User: The target is a DUF4174 domain-containing protein from Burkholderiaceae.

Target sequence: MKLSLLVPVLATAFASHFAFAATSVSIDQHTWHDRLLVIFAADSQSADLAAQRAAVAETGPGFKERDLALVEVIGDTVKGASENASALRQRFGVGQHGFRALLVGKDGGVKIDSPRPISARELISTIDAMPMRRQEAGSKLP

Starting binder sequence: QQQQNQPVSEAEMRRKIALAMKTGDIKDMQEGHETVERYLKQNPKTLSSKQFKETEQEKKEVFA

Modelled complex:
């Protein structure tokens, strides 16, 4: 009479459906809205990766104030983008080995391509020299 | 598709760049970037290599 043993499975599947893959969006959705710092490292123990993360932290609020978003590609793991590691490496012309840091403008073009961590000062000064950034900052002054 | 096939003059390209820089609006930035791309593609043989490189570099710098 009450022989349905699968009723709990339906509720579980529905809960999984609501657990949105709201982790990350495609890097293409940043184009014209955000600039990107894209970091490539071979593994999570990379000293250059640690140094780049420290430089990002050093920018403090300056990172987000300049519309920067962070994408990390560590081995086969991606944080901050929906694309897989091999797709991002192919897209940016970055090999499987070593460290690379890329600054990507709002137009989706690579502005810095460095085999070494980009310092906080270089990140900020490079963006602040961009005509669109200078216009953004100038229009916000009282 | 339904794209404008009008030739893009250098003067029109310059006006679109200036508008994008003045407003900073996403729509104006996208339109300016597209206008420069159309300018560069429409007459590749009438531009010197120097003019092409300079215009392409300006596009990369302005729309960053």
């Amino acid at each position: 009479m009450k022989l349905s043993l699968l009723v709990p499975v339906l509720a579980t599947a529905f809960a999984s459906h609501f657990a949105f893959a709201a982790t990350s969006v495609s890097i293409d959705q940043h184009t014209w809205h955000d600039r990107l710092l894209v970091i490539f490292a071979a593994d999570s123990q990379s000293a250059d990766l640690a140094a780049q993360r420290a430089a990002v932290a050093e920018t403090g609020p300056g990172f987000k104030e300049r519309d920067l978003a962070l994408v990390e590609v560590i081995g086969d793991t991606v944080k901050g983008a929906s694309e897989n590691a091999s797709a991002l490496r192919q897209r940016f012309g970055v090999g499987q080995h070593g460290f690379r840091a890329l600054l990507v403008g709002k137009d989706g073009g690579v502005k810095i391509d460095s085999p070494r961590p980009i310092s906080a000062r270089e990140l900020i000064s490079t963006i602040d020299a961009m005509p669109m950034r200078r216009q953004e900052a100038g229009s916000k002054l009282p | 598709q339904q794209q404008q096939n009008q030739p893009v003059s250098e003067a029109e390209m310059r006006r679109k760049i200036a508008l994008a820089m003045k407003t900073g609006d996403i729509k104006d930035m996208q339109e300016g970037h597209e206008t420069v791309e159309r300018y560069l593609k429409q007459n590749p043989k009438t531009l010197s290599s120097k003019q092409f490189k300079e215009t392409e570099q300006e596009k990369k710098e302005v729309f960053a």

Reply: All the structures and changes in binding discussed here are computed predictions, not measurements.

User: Is K22H/H33N expected to be affinity-enhancing or affinity-reducing?

Reply: It is expected to be reducing, so the starting binder remains the parent sequence. There, binder His33 in helix 2 rests against target Trp32, while binder Lys22 in helix 1 grazes target Gln135. The edited design has no reliable placement on the target. Losing the histidine ring beside the tryptophan may be the cost, though either edit could be responsible.

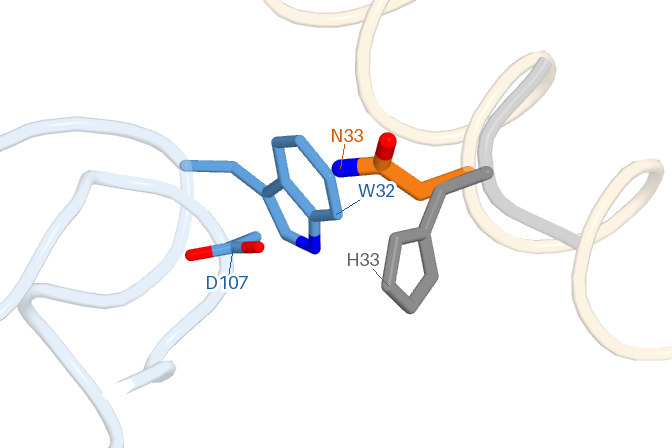
H33N overlaid on the parent's pose, with the old side chain gray, the new one orange, and target Trp32 and Asp107 blue. Here and below, any dashes link polar atoms that lie close in one sampled model; the discussion ignores those that don't recur across predictions.

User: Is the I26V/Q30K design predicted to bind the target more strongly?

Reply: Yes, it is predicted to bind more strongly, and it becomes the parent sequence. Both helix 2 positions keep their contact with target Trp32, and the smaller Val26 also meets target His33. Binder Met21 loses its backbone hydrogen bond to target Gln135. Valine may fit more snugly, and lysine's long, positively charged side chain may suit the tryptophan ring, but their effects cannot be separated.

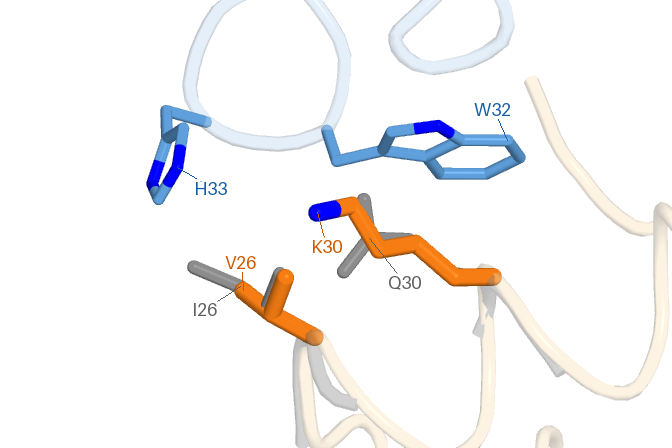
I26V/Q30K with target Trp32 and His33.

User: Could V26Y/K30Y give the binder a tighter hold on the target?

Reply: No, the predicted hold is far looser, and neither edit is kept. Binder Val26 and Lys30 both lie against target Trp32 in the parent, whereas the tyrosine design cannot be positioned with confidence. Two bulky rings a helical turn apart may crowd this patch.

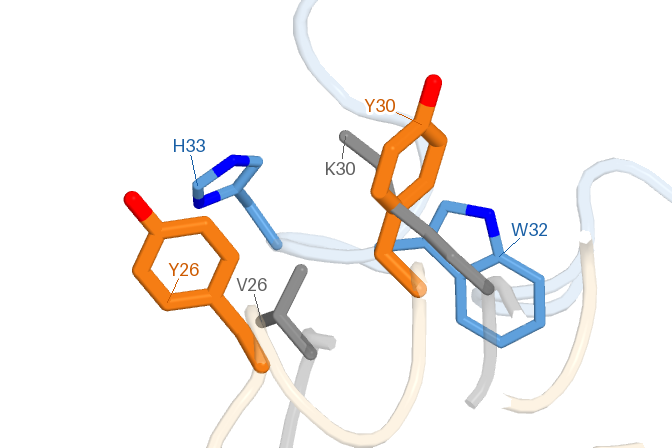
V26Y/K30Y with target Trp32 and His33.

User: Give a verdict on M29I/K30V: tighter, looser, or same binding?

Reply: Looser, by prediction, so the parent sequence stands. In helix 2, binder Ile29 touches target Trp32 and Met132 as the methionine does, and binder Val30 still meets that tryptophan. The contacts therefore don't explain the decline. One possibility is that these beta-branched residues, which fork close to the backbone, suit a helix less well than methionine and lysine.

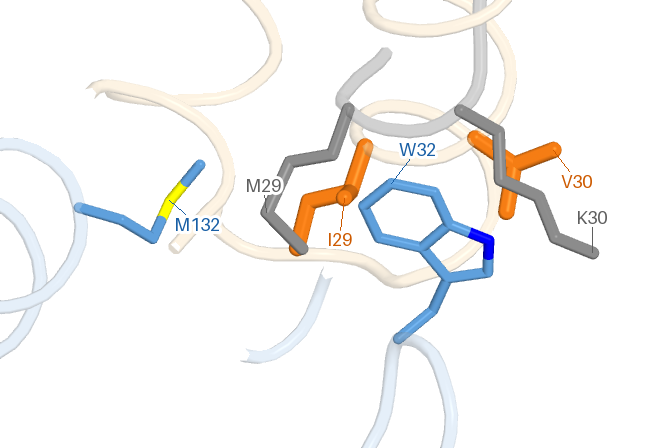
M29I/K30V with target Trp32 and Met132.

User: Does V62W/F63W bring about stronger binding than that of the parent sequence?

Reply: No, predicted binding weakens, and the edits are dropped. At the end of the parent's helix 3, Val62 brushes target Pro131 and Met132. Binder Phe63 leans on target Trp32 and shares a backbone hydrogen bond with target Asp107. The new design has no dependable pose, perhaps because adjacent tryptophans need more room than this site offers.

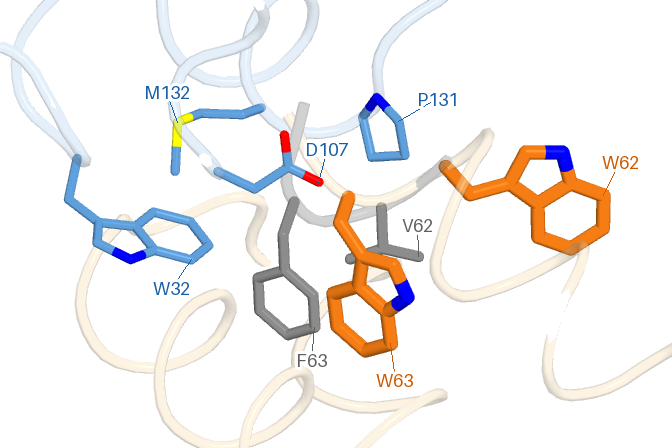
V62W/F63W with target Trp32, Asp107, Pro131 and Met132.

User: Is F63L/A64K expected to enhance affinity or reduce it?

Reply: It is expected to reduce it greatly, so the parent sequence stays. The binder's terminal Ala64 nestles against target Lys111 and Met130, with its backbone hydrogen-bonded to target Arg35 and Lys106. A lysine there could be too long and unwelcome among positive charges, while binder Leu63 lacks the ring that meets target Trp32. These are inferences, since the design's placement is uncertain.

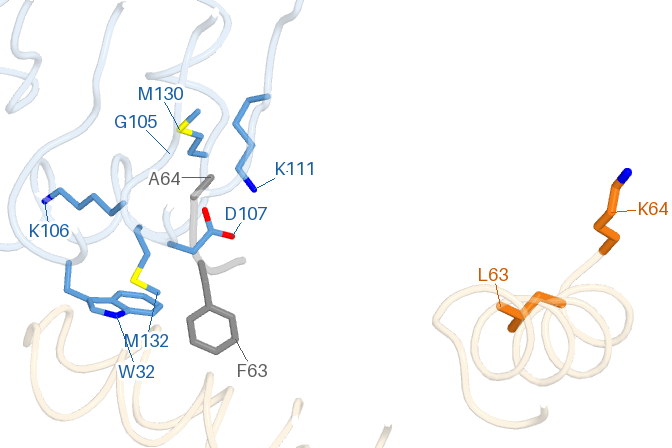
F63L/A64K overlaid on the parent's pose, with target residues including Trp32, Lys106, Lys111 and Met130.

User: Is the G24Y/F63D design predicted to bind more strongly?

Reply: No, it is predicted to bind far more weakly and is set aside. The parent's Gly24 sits in a loop, just reaching target Met132 and Gln135. No trustworthy pose emerges after the edits. Tyrosine might strain that loop, and binder Asp63 would replace aromatic contact with target Trp32 by a negative charge near target Asp107.

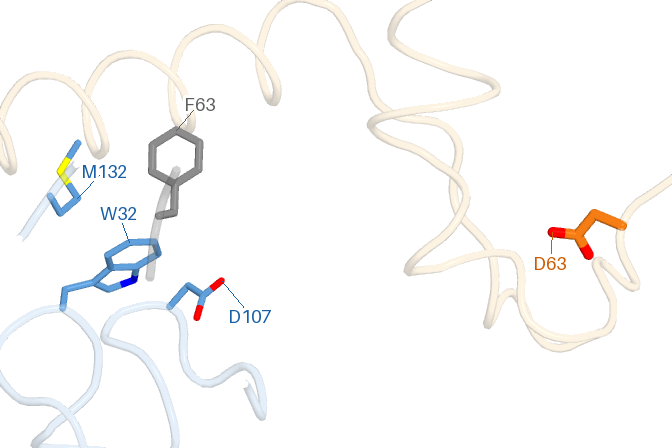
F63D overlaid on the parent's pose, with target Trp32, Asp107 and Met132.

User: Could P44A/E61I tighten the binder's hold?

Reply: Yes, the modelled hold is tighter, making this the parent sequence. Binder position 44 has no lasting target contact either way, and position 61 only skims target Pro131. Binder Ala64 gains a backbone hydrogen bond with target Met132. Meanwhile, binder Lys22 loses its backbone bond to target Gln135, and binder Val26 and Phe63 ease off target His33 and Trp32, respectively. These shifts don't clearly explain the gain; removing a proline may steady helix 2.

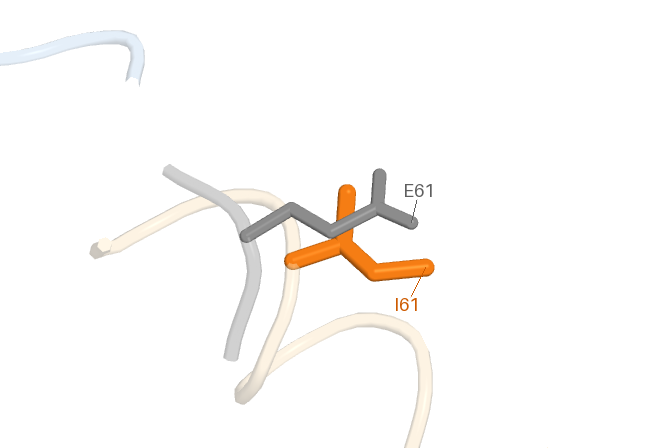
E61I, with no target residue near enough to be drawn.

User: What is the verdict on K30I/F63E: tighter, looser, or the same?

Reply: Much looser in the prediction, so neither edit carries forward. In the parent, Lys30 lies against target Trp32, while Phe63 now only grazes target Trp32, Asp107 and Met132. The edited binder finds no convincing pose. Its glutamate may be repelled by target Asp107, and isoleucine may be a poor substitute for the flexible lysine.

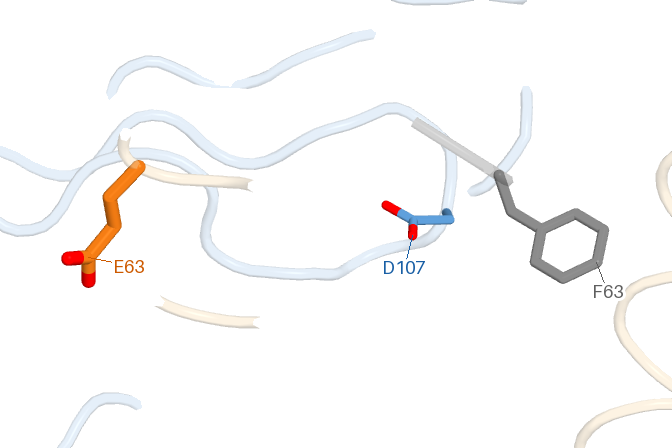
F63E overlaid on the parent's pose, with target Asp107.

User: Is H33F/A64W expected to be affinity-enhancing or affinity-reducing?

Reply: It is expected to be strongly reducing, and the parent sequence is retained. Binder Phe33 keeps the contact with target Trp32 and adds target Asp107. Binder Trp64 spreads over target Lys111, Thr126, Ala129, Met130 and Pro131, but lacks alanine's backbone bond with target Met132. The bond from binder Lys60's backbone to target Lys111 also disappears. The extra bulk may gain surface contact at the expense of backbone alignment.

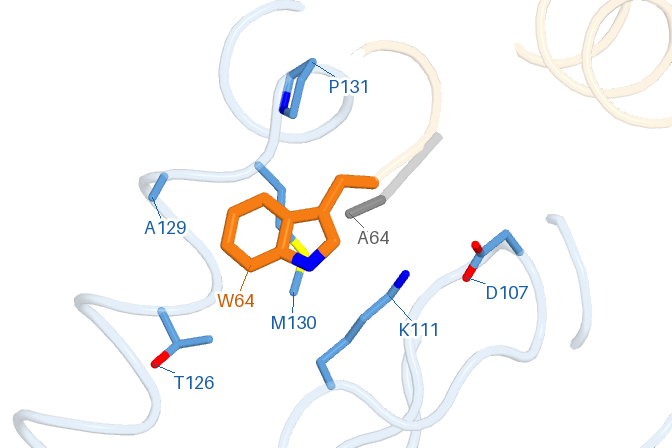
A64W with target Asp107, Lys111, Thr126, Ala129, Met130 and Pro131.

User: Is the K60E/I61Y design predicted to bind the target more strongly?

Reply: No, it is predicted to bind more weakly and is not kept. In helix 3, binder Glu60 preserves the backbone bond to target Lys111. Binder Tyr61 settles onto target Pro131 and hydrogen-bonds to the backbone of target Ala129. Binder Phe63 re-engages target Trp32 and Asp107, while binder Ala64 trades its backbone bond with target Met132 for one to target Arg35. That rearrangement may be unfavorable despite the added contacts.

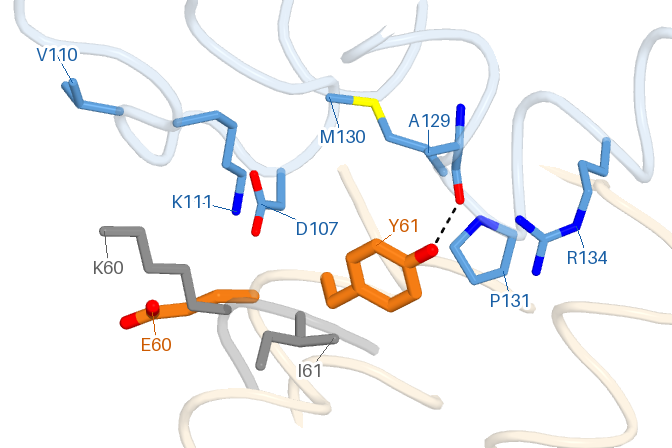
K60E/I61Y with target residues including Val110, Lys111, Ala129 and Pro131.

User: Could M29Q/F63Q give the binder a tighter hold?

Reply: No, the computed hold is far looser, leaving the parent sequence unchanged. The parent's Met29 sits against target Met132, which its Phe63 also touches lightly. The glutamine design cannot be placed reliably. Polar amides probably make poor partners for the greasy surface around target Trp32 and Met132.

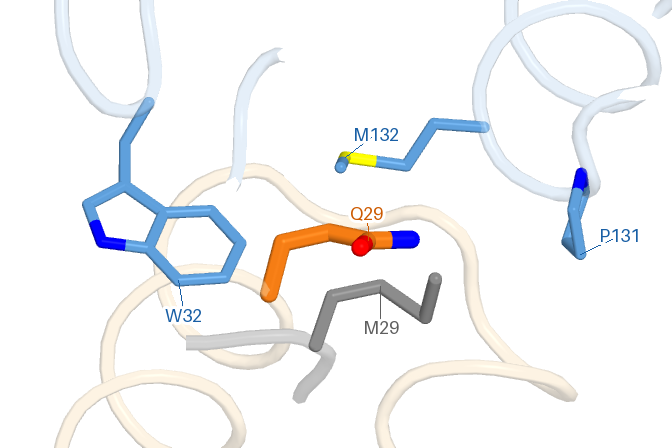
M29Q overlaid on the parent's pose, with target Trp32, Pro131 and Met132.

User: Give a verdict on K59Y/V62Y: tighter, looser, or same binding?

Reply: Far looser, as modelled, so both edits are discarded. Binder position 59 loses its faint contact with target Asp107, while binder Tyr62 presses more fully on target Pro131. Binder Phe63 regains its contacts with target Trp32 and Asp107, and binder Ala64 again switches its backbone bond from target Met132 to Arg35. Binder Lys60 loses its backbone bond to target Lys111. The larger rings may be displacing helix 3.

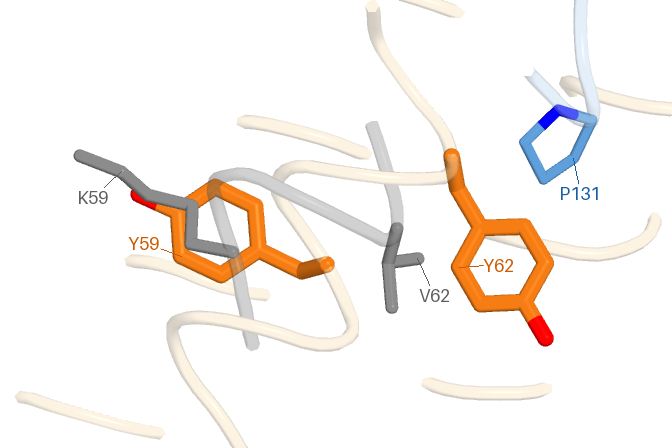
K59Y/V62Y with target Pro131.

User: Does F63Y/A64S bring about stronger binding than the parent sequence has?

Reply: No, predicted binding weakens sharply, and the parent sequence stays. Binder Tyr63 rests on target Trp32 and bonds through its backbone with target Asp107. Binder Ser64 still touches target Met130 and hydrogen-bonds to target Arg35, Lys106 and Lys111, but no longer to Met132. Binder Val26 also regains target His33. The contacts don't readily explain so large a drop, though partly burying the new hydroxyl groups could be costly.

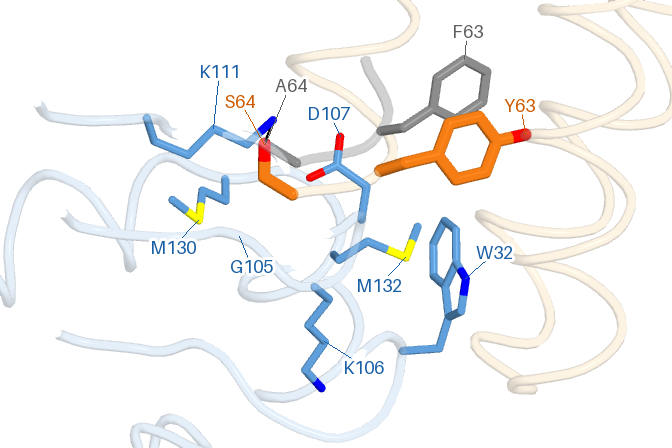
F63Y/A64S with target residues including Trp32, Lys106, Asp107, Lys111 and Met130.

User: Is Q3N/D25N expected to enhance or reduce affinity?

Reply: It is expected to enhance it, and both edits join the parent sequence. Both lie in binder loops, at positions with no stable target contact beforehand. Asn3 still has none, while Asn25 just reaches target Gln135. Binder Met29 gains contact with target Pro131. Removing the charge just ahead of helix 2 may help it settle, although neither edit is tested alone.

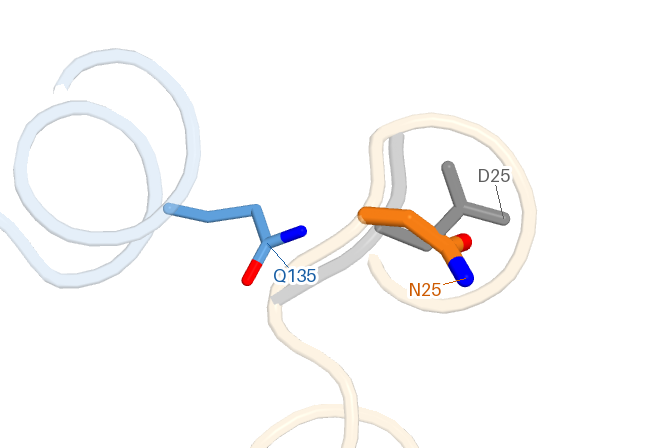
D25N with target Gln135.

User: Is the G24K/M29Y design predicted to bind more strongly?

Reply: No, weaker binding is predicted, so it is not carried forward. Binder Lys24 reaches further than glycine, lying against target Gln135 and Ser139, and binder Met21 recovers its backbone bond to target Gln135. Binder Tyr29 keeps target Met132 but exchanges target Pro131 for Trp32. A rigid ring may follow this surface less well than methionine, or the loop may need glycine's flexibility.

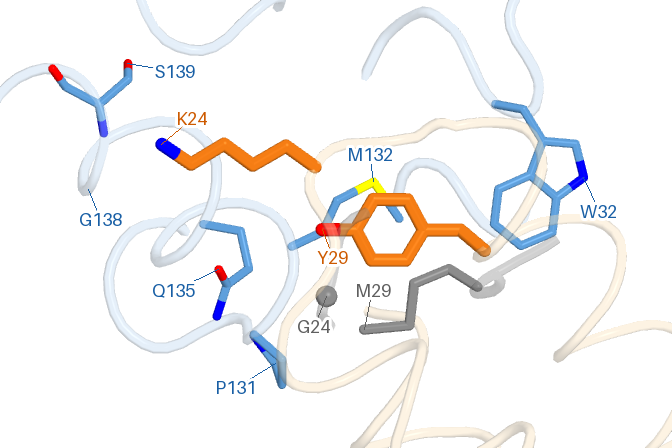
G24K/M29Y with target residues including Trp32, Pro131, Met132, Gln135 and Ser139.

User: Could K59E/F63D give the binder a tighter hold on the target?

Reply: No, a far looser hold is predicted, and the parent sequence stands. Binder Glu59 loses lysine's light touch on target Asp107. Binder Asp63 forms a salt bridge with target Lys111 and a backbone bond with target Met132, but sits near the like-charged target Asp107. Binder Val26, His33 and Ala64 pick up target Met132, Asp107 and Trp32, respectively. However, binder Ala64 leaves target Lys111 and Met130, and binder Lys60 loses its backbone bond. Repulsion and a displaced terminus plausibly outweigh the salt bridge.

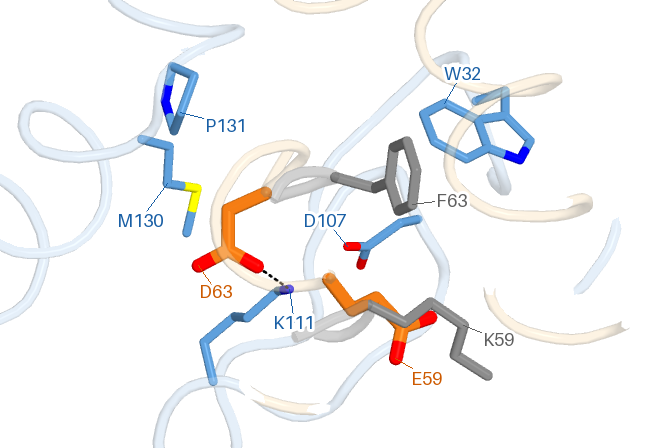
K59E/F63D with target Trp32, Asp107, Lys111, Met130 and Pro131.

User: Does M21R/K60F bring about stronger binding than that of the parent sequence?

Reply: Yes, stronger binding is predicted, and both edits are kept. Binder position 21, in helix 1, has no persistent target contact before or after. Binder Phe60 preserves the backbone bond to target Lys111 and adds packing against target Val110 and Lys111. The ring seems the likelier contributor, covering nonpolar surface while removing a positive charge near the target's lysine, but its effect is not isolated.

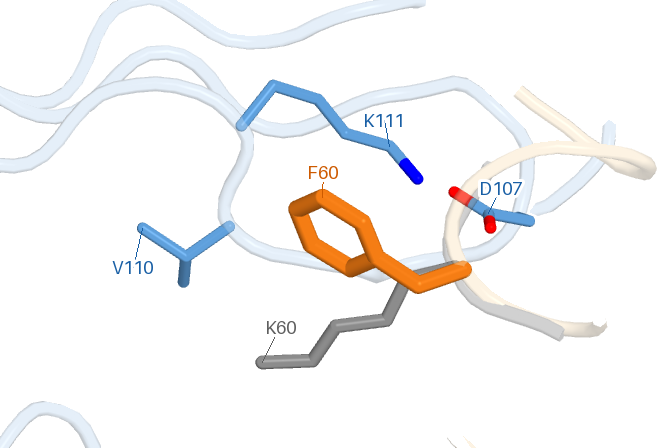
K60F with target Asp107, Val110 and Lys111.

User: Which design comes out best overall?

Reply: The one carrying Q3N/M21R/D25N/I26V/Q30K/P44A/K60F/E61I. It is predicted to bind far better than the starting binder, and its interface is modelled with confidence.

Its sequence is: QQNQNQPVSEAEMRRKIALARKTGNVKDMKEGHETVERYLKQNAKTLSSKQFKETEQEKFIVFA

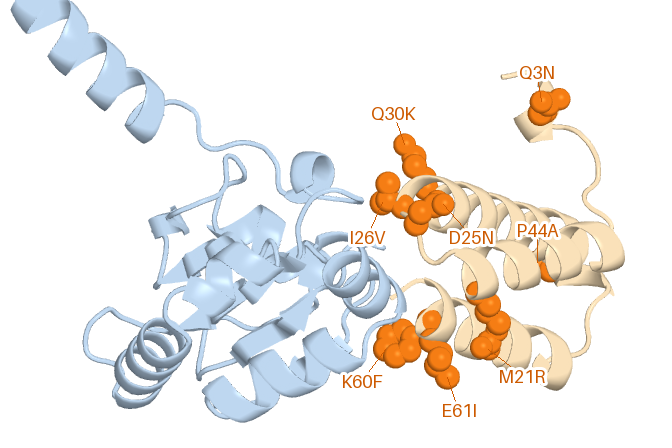
The whole final complex, with the target pale blue, the binder pale orange, and side chains that differ from the start as orange spheres.

User: What does this target want from a binder?

Reply: The predictions favor a flexible, nonpolar Met29 in binder helix 2 against target Pro131 and Met132, with the binder's long Lys30 and its His33 ring against target Trp32. In helix 3, they favor an aromatic Phe60 over target Val110 and Lys111, its backbone bonded to that lysine. At the binder's end, they favor a small Ala64 tucked against target Lys111 and Met130 and sharing a backbone bond with target Met132.

Because the edits come in pairs, these preferences are inferred. Still, the predictions favor keeping binder Phe63 despite its light contact, since every design replacing it fares worse. They disfavor paired bulky rings at binder positions 26 and 30, aromatics at 62, acidic or polar residues at 63, and anything larger than alanine at 64. Above all, they favor added packing that leaves the backbone bonds at binder positions 60 and 64 intact.